Substitutions in a nanobody directed at an eL8/eL30/eS12/Gadd45 domain protein

The target is a ribosomal protein eL8/eL30/eS12/Gadd45 domain-containing protein from Euteleostomi: MTLEEVLGCSSSDKTMENVSQALEELLAAARRQNCLTVGVYESAKLMNVDPDNVVLCVLATDEEDENDVALQIHFTLIQAFCCDIDINIVRVSGMRRLAEVLGESLATDSNANDSKDLHCILVTNPQAEHLQLSEVGRYCKESRCRNQWVPCIALQER

The starting nanobody, numbered sequentially along its chain, is: QVQLQESGGGLVQPGGSLRLSCAASGFIESMALQSWVRQAPGEGREWVSDIIWMLGLPFYADSVKGRFTIARDNVKNTLYLLMDSLKSDDTAVYYCARRLFFPSHHYDLGIEHWGQGTQVTVSS

Structure prediction before any mutation:
Amino acid sequence: MTLEEVLGCSSSDKTMENVSQALEELLAAARRQNCLTVGVYESAKLMNVDPDNVVLCVLATDEEDENDVALQIHFTLIQAFCCDIDINIVRVSGMRRLAEVLGESLATDSNANDSKDLHCILVTNPQAEHLQLSEVGRYCKESRCRNQWVPCIALQER
Amino acid sequence: QVQLQESGGGLVQPGGSLRLSCAASGFIESMALQSWVRQAPGEGREWVSDIIWMLGLPFYADSVKGRFTIARDNVKNTLYLLMDSLKSDDTAVYYCARRLFFPSHHYDLGIEHWGQGTQVTVSS
């Protein structure tokens, strides 16, 4: 939900650069460890069955997605669920960069069955310690103290 | 396991009202949408309304917005569809469904459970 992105919180550019970098590194590492679930449908299935293994939920959207009513319904449900059971959740912009980090291509108008839905990504318990998970978690905790329960992270294109 | 049973359908004149009910046996999972879907004779299924059960937050198809109201009763574990200002185009079998997430134009995907359906007929 875009309503929650900007509320009185004056974050520095360096804070956003640091958490953005941490998220990218976390996602890349989790992908290598096979600790990602990608797709709104696949993520919902996992959260209904085994939510205790989920350590971070990433909701990704760009301006084009603001008019997709079904996506907004699903995002609302996912956000409510994560907040209810205390799963860290962030909203991410920069879908092209996200696809690069995950080694995926963005969905096109084509009917390619193999294009992945990148709107929701779950990180499950990685086997190795992740400083980057701690950094993102701290950002979520600090944002909660400012009543920003689903903070935004903007991924930077290179 | 959830089982869904619809009731409340019937024959009604244009402009009339009906209330459909859907009783659920078993636990309704927080991470699911509860839905009304309808199917007119010879046509595909049409999404009518969703509710996010844990929030009581409703959503409607444009074709029914302002005329239909979805509601829940947590105590009775029951989903309702209050239909006002009914038109002949609303004639269909109405199904209660539980569904998982899916992209916006694939409404049939992710439906885990269907009820048996209840017939609504709007004719003069």
């Amino acid at each position: 939900m875009t309503l929650e992105e900007v509320l009185g919180c004056s974050s520095s550019d360096k804070t956003m650069e640091n958490v953005s970098q941490a998220l990218e590194e976390l996602l890349a590492a989790a992908r290598r460890q096979n600790c990602l679930t990608v797709g709104v449908y696949e993520s919902a299935k996992l959260m209904n069955v085994d939510p205790d293994n989920v350590v971070l939920c990433v909701l990704a959207t760009d301006e084009e997605d603001e008019n997709d009513v079904a996506l907004q319904i699903h995002f609302t449900l996912i956000q409510a669920f994560c907040c209810d059971i205390d799963i860290n959740i962030v909203r991410v912009s920069g879908m092209r960069r996200l696809a690069e980090v995950l080694g995926e291509s963005l969905a096109t108008d084509s009917n390619a069955n193999d294009s992945k839905d990148l709107h929701c990504i779950l990180v499950t318990n990685p086997q190795a310690e992740h400083l980057q998970l701690s950094e993102v978690g701290r950002y979520c905790k600090e944002s909660r103290c400012r009543n920003q329960w689903v903070p935004c992270i903007a991924l930077q294109e290179r | 396991q959830v089982q869904l049973q619809e009731s409340g359908g019937g024959l009604v004149q244009p402009g009339g009202s009906l209330r459909l009910s859907c009783a659920a046996s078993g636990f309704i999972e927080s991470m699911a949408l509860q839905s009304w879907v309808r199917q007119a004779p010879g046509e595909g299924r049409e999404w009518v309304s969703d509710i996010i059960w844990m929030l009581g937050l409703p959503f409607y198809a444009d074709s029914v917005k302002g005329r239909f109201t979805i509601a829940r009763d947590n105590v009775k574990n029951t989903l309702y569809l209050l239909m006002d200002s009914l038109k002949s185009d609303d004639t269909a079998v109405y199904y209660c469904a539980r569904r998982l997430f899916f992209p916006s134009h694939h409404y049939d995907l992710g439906i885990e459970h269907w009820g048996q359906g209840t017939q609504v007929t709007v004719s003069s």

All structures and binding outcomes described here are computed predictions, and none has been measured.

The first round combines M31L, I52M and F101V, one substitution in each binding loop (CDR) of the nanobody. M31 lies among target residues A44, M47, N48, L77, I78 and F81, I52 rests on the target's T76 and L77, and F101 meets its V40, H74 and I78. The variant scores below the parent sequence, the best design so far, which is therefore retained. No reliable bound arrangement emerges. All the replacements are hydrophobic, suggesting that shape matters as well as nonpolar character.

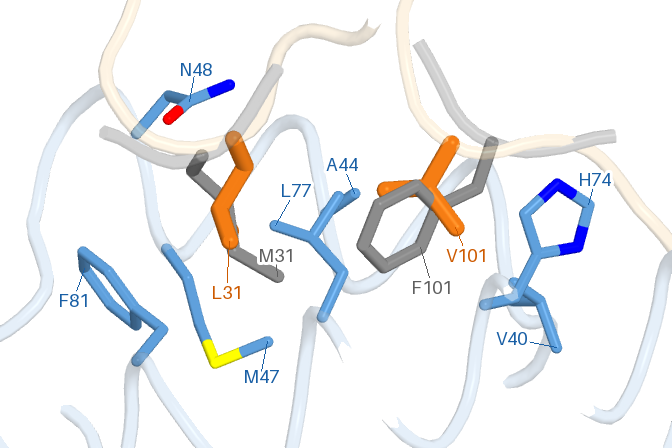
M31L and F101V are shown with target residues V40, M47, H74 and F81, with old side chains gray, new ones orange and the target's residues blue. Only one of the repeated predictions is pictured each time, with dashes for its possible hydrogen bonds; the text goes by what most predictions agree on, which may be fewer bonds.

The second round makes M31V and I52M at the same hydrophobic sites and adds G110M in CDR3, where the glycine grazes the target's Y41. This design also scores below the parent sequence, and its placement is uncertain. Valine may be too short to replace M31, although I52M, common to both rounds, is equally suspect.

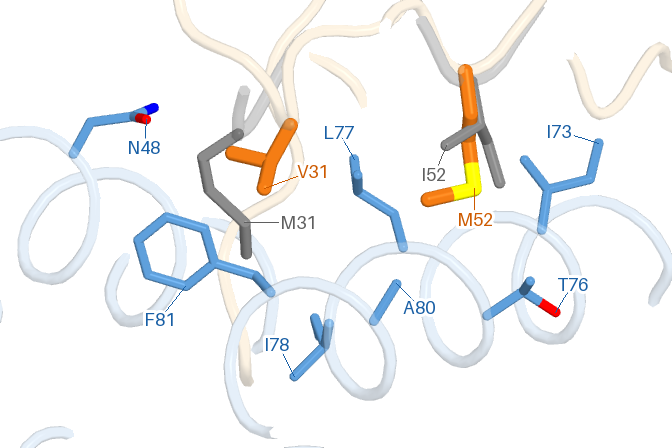
M31V and I52M are overlaid on the earlier pose near target residues N48, T76, L77 and F81.

Round three alters CDR2 with I52R, L55D and F59L. The original residues line one target helix, I52 against its T76 and L77, L55 against A80 and F59 against I73. The result scores below the parent sequence and has no dependable pose. Charged groups are probably poor partners for this largely nonpolar helix face.

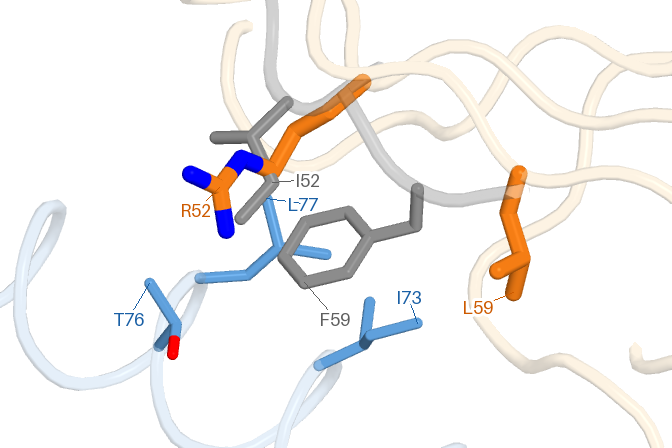
I52R and F59L appear beside target residues I73, T76 and L77.

In round four, M31D accompanies L100M and F102Q. M31 occupies its hydrophobic site, L100 leans on the target's Y41, and the backbone of F102 hydrogen bonds to the target's H74. The combination scores far below the parent sequence, with no convincing complex. Burying aspartate at position 31 is a plausible cause, since a carboxylate is costly to remove from water.

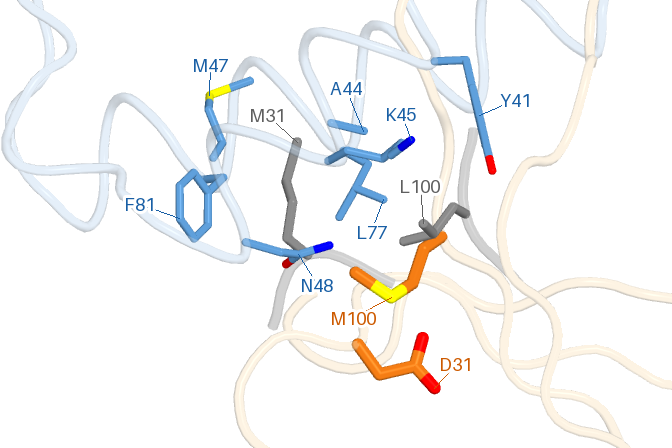
M31D and L100M are superposed on the earlier pose with target residues Y41, A44, M47 and F81.

Round five introduces D50E, M54L and F101L. D50 just reaches the target's I73, M54 covers its A80 and D84, and F101 sits against its V40, H74 and I78. Together these conservative substitutions score below the parent sequence. The pose is unresolved, so the contacts cannot show which is responsible.

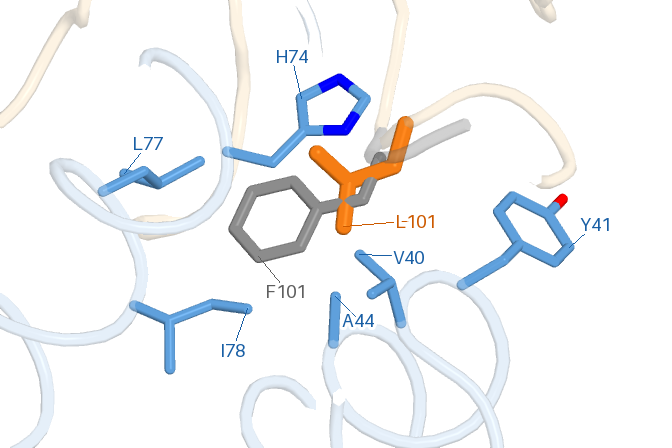
F101L is drawn among target residues V40, Y41, H74 and I78.

Round six pairs S30R, where serine touches the target's F81, with F102G, at the backbone hydrogen bond to the target's H74. The pair scores above the parent sequence and replaces it. R30 keeps the contact with F81, G102 only brushes the target's Y41 and H74, and the binder's M54 now reaches the target's L77. Arginine's long aliphatic stem may cover an aromatic ring better than serine, and glycine may relax CDR3, but their contributions cannot be separated.

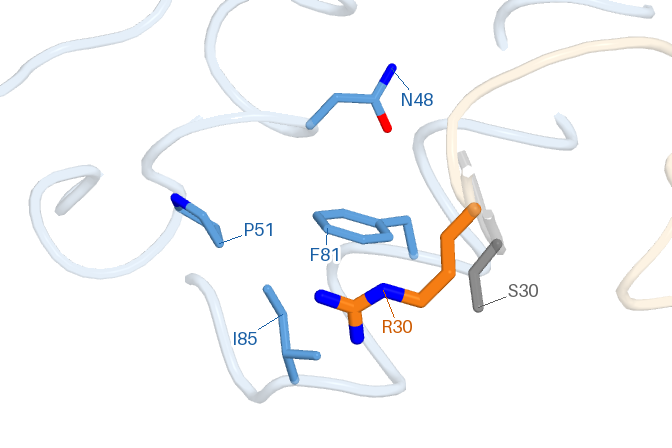
S30R is shown near target residues N48, P51, F81 and I85.

Round seven makes L100P and F101I in CDR3. In the current model, L100 contacts the target's Y41 and K45, and F101 its V40, A44, H74, L77 and I78. Scoring above the parent sequence, this design is carried forward. P100 retains only Y41, while I101 keeps all of phenylalanine's partners. Proline may steady the loop, or the branched isoleucine may fit more neatly between the target's helices.

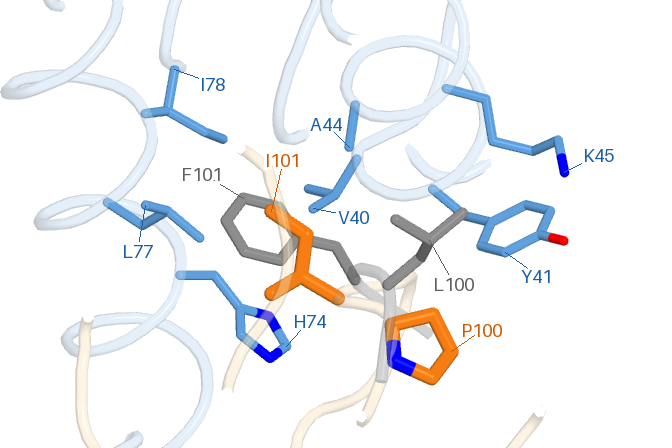
L100P and F101I face target residues V40, Y41, K45, H74 and I78.

Round eight joins M31D, in the site lined by the target's M47, L77 and F81, to Y107R, whose tyrosine rests on the target's A70. The variant scores far below the parent sequence and cannot be placed reliably. A second large loss involving D31, with a different companion, strengthens the inference that this site disfavors a buried charge.

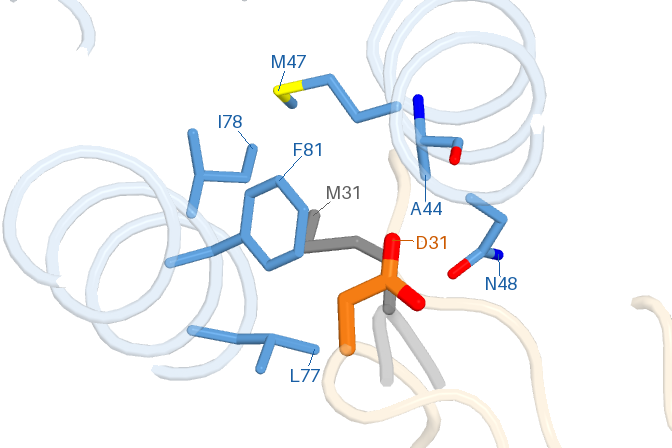
M31D is laid onto the earlier pose among target residues A44, M47, L77 and F81.

Round nine tests G102E alone. The glycine's backbone is by now hydrogen bonded to the target's H74. Glutamate scores far below the parent sequence, leaving no trustworthy pose. Since the starting design accommodates phenylalanine here, bulk alone is an incomplete explanation; the charge may be unwelcome, or the remodelled loop may depend on glycine's backbone freedom.

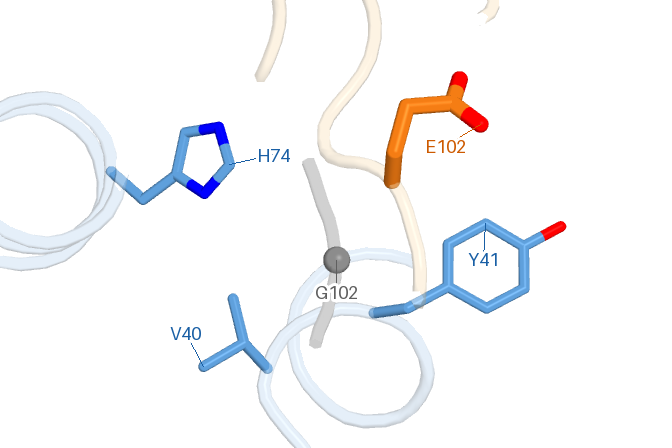
G102E appears with target residues V40, Y41 and H74.

Round ten combines E29D, F59W and G102R, at residues that contact the target's N48, I73 and H74, respectively. It scores far below the parent sequence, and the binding mode is uncertain. Both charges have now fared poorly at position 102, consistent with a preference for glycine in this loop, although the other substitutions may contribute.

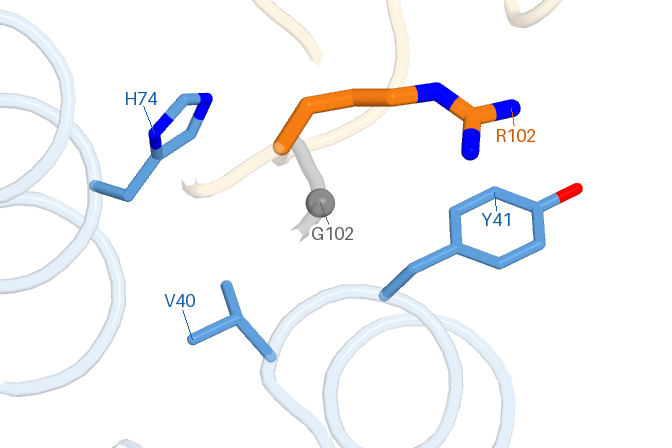
G102R is drawn beside target residues V40, Y41 and H74.

Round eleven brings M54I, R99G and P103R. M54 spans the target's L77, A80, F81 and D84, R99 has no persistent partner, and P103 skims the target's D117. The design scores far below the parent sequence. I54 reaches only A80, while the binder's M31 and I101 lose packing against the target's N48 and L77, respectively. Extra packing by the binder's P100 and a salt bridge from its E112 to the target's K45 do not compensate. Losing methionine's reach is one likely cost, and the CDR3 substitutions may also reshape that loop.

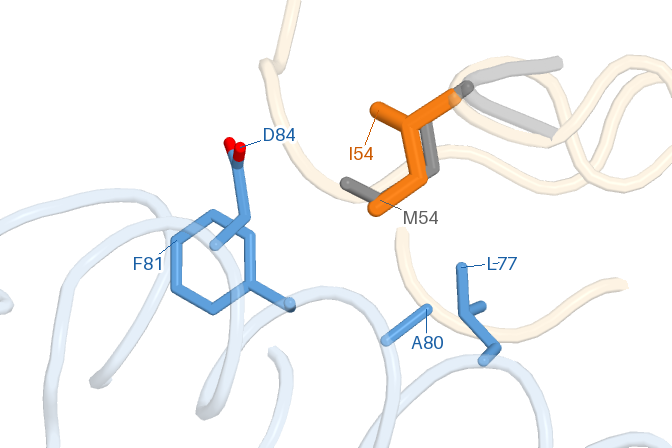
M54I is shown against target residues L77, A80, F81 and D84.

Round twelve makes M31L by itself, where methionine still contacts the target's A44, M47, N48, L77, I78 and F81. Leucine scores above the parent sequence and is adopted. It gives up packing against N48 but preserves the backbone hydrogen bond to it, along with the nonpolar contacts. Being less flexible, leucine may lose less freedom on burial. The loss in round one therefore probably reflects the accompanying substitutions or the different background.

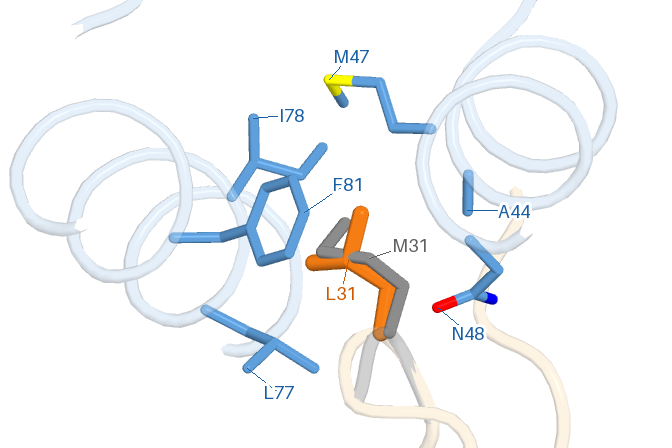
M31L sits among target residues A44, M47, N48, L77, I78 and F81.

Round thirteen introduces I52F and I101R. I52 lies on the target's I73, T76 and L77, and I101 among its V40, A44, H74, L77 and I78. This pair scores far below the parent sequence, with no credible placement. Arginine is probably ill suited to the mostly hydrophobic site, and phenylalanine may crowd position 52.

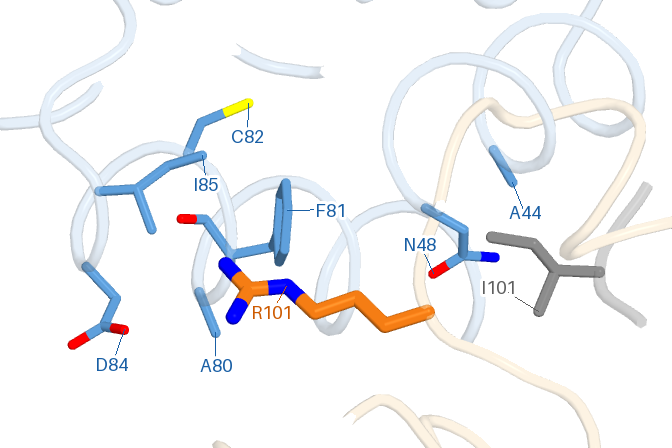
I101R is overlaid on the earlier pose, with target residues A44, N48, F81 and D84 drawn.

In round fourteen, L33T and H106K replace residues resting on the target's I73 and A70, respectively. The result scores far below the parent sequence. Neither new residue holds a contact, and the binder's L31, I52 and F59 part from the target's I78, T76 and I73, respectively. Such scattered losses suggest that one or both original residues help seat the nanobody along the helix.

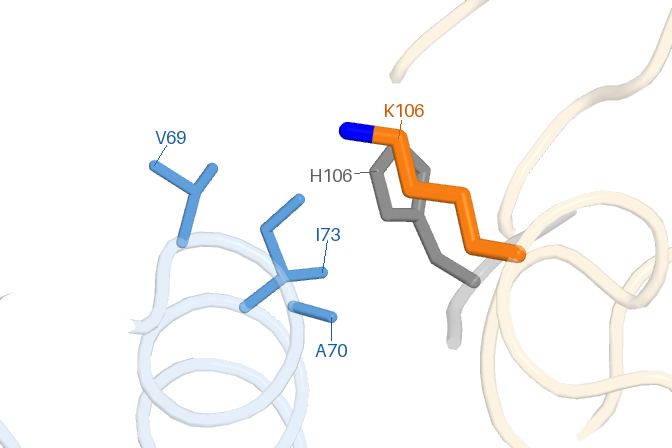
H106K is shown near target residues V69, A70 and I73.

Round fifteen combines F27E, F59L and I101F. F27 grazes the target's N48, F59 covers its I73, and I101 fills the site beside its V40 and I78. The variant scores far below the parent sequence and lacks a well-defined pose. This fits a preference for isoleucine at 101, but F59L also features in an earlier loss, and F27E could disturb the fold of CDR1.

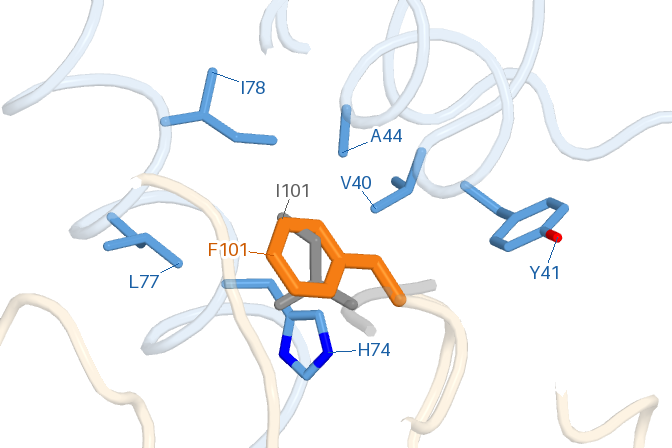
I101F appears among target residues V40, A44, H74, L77 and I78.

Round sixteen makes A32Y, P103F and Y107D. A32 lightly touches the target's L77, P103 lightly touches its Y41, and Y107 now has no stable partner. The design scores above the parent sequence and takes its place. F103 packs against Y41 and forms a backbone hydrogen bond to the target's H74, whereas Y32 remains marginal and D107 makes no lasting contact. The binder's D50 and H105 gain the target's I73 and V69, respectively, and its L31 trades the target's I78 for N48. The aromatic contact at 103 is the most visible explanation, though it is not tested alone.

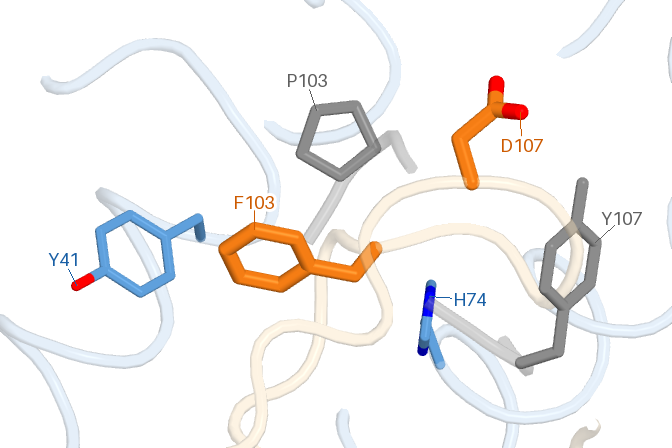
P103F and Y107D are shown with target residues Y41 and H74, with the old binder laid onto the new pose.

Round seventeen pairs Q34M, at a residue without a steady target contact, with F103R, at the residue engaging the target's Y41 and H74. It scores far below the parent sequence. R103 still meets Y41 but loses the hydrogen bond, while the binder's D50 leaves the target's I73 and its H105 leaves V69 and A70. Phenylalanine may thus help position the neighboring stretch of CDR3.

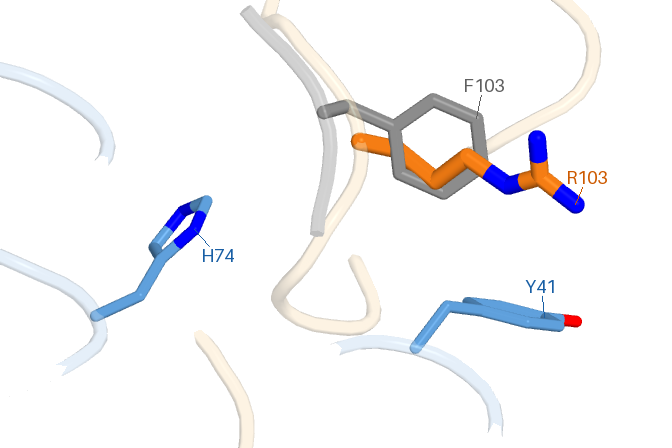
F103R is drawn with target residues Y41 and H74.

Round eighteen combines E29G, L57Y and F103R. E29 contacts the target's N48, L57 brushes its T76, and F103 lies against its Y41 and bonds to H74. This variant too scores far below the parent sequence. R103 keeps Y41 and gains a salt bridge to the target's E42, and Y57 reaches the target's I73. However, the hydrogen bond from position 103 disappears, G29 scarcely meets N48, and the binder's L33 and D50 lose I73. The new contacts apparently cannot repay these losses.

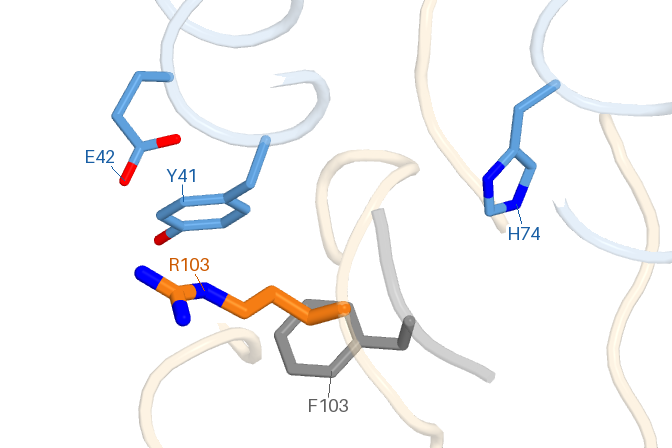
F103R appears beside target residues Y41, E42 and H74.

The best design is that of round sixteen, which scores far above the starting nanobody. It carries S30R, M31L, A32Y, L100P, F101I, F102G, P103F and Y107D: QVQLQESGGGLVQPGGSLRLSCAASGFIERLYLQSWVRQAPGEGREWVSDIIWMLGLPFYADSVKGRFTIARDNVKNTLYLLMDSLKSDDTAVYYCARRPIGFSHHDDLGIEHWGQGTQVTVSS

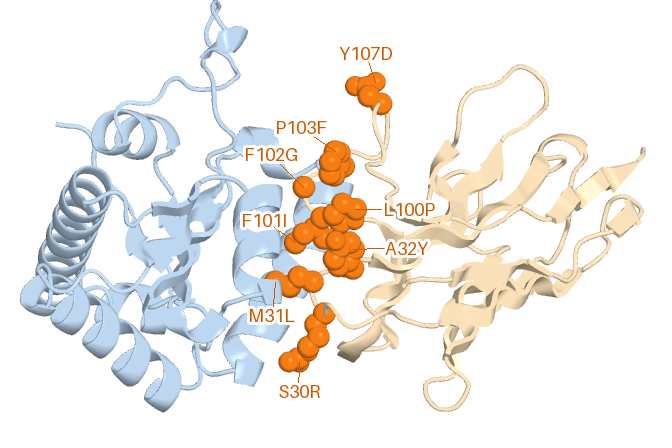
The whole final complex shows the target in pale blue and the binder in pale orange, with side chains that differ from the start as orange spheres.

The predictions favor a binder that covers the target's helices with closely fitted hydrophobic side chains, supported by backbone hydrogen bonds to the target's N48 and H74. Binder positions 31 and 101 are central, with leucine preferred at 31 and isoleucine at 101 in the best designs. The binder's L33, I52, M54, L55 and F59 supply a nonpolar surface along the target helix from I73 to D84, and its R30 both packs against the target's F81 and pairs with D84. In CDR3, the favored combination has proline at 100, glycine at 102 and phenylalanine at 103, the last against the target's Y41.

The predictions disfavor charged residues at binder positions 31 and 101 to 103, as well as variants that shorten or polarize the residues lining the helix, even when a new salt bridge appears. Only the preferences for leucine over methionine at 31 and glycine over glutamate at 102 rest on single substitutions; the others are inferred from combinations.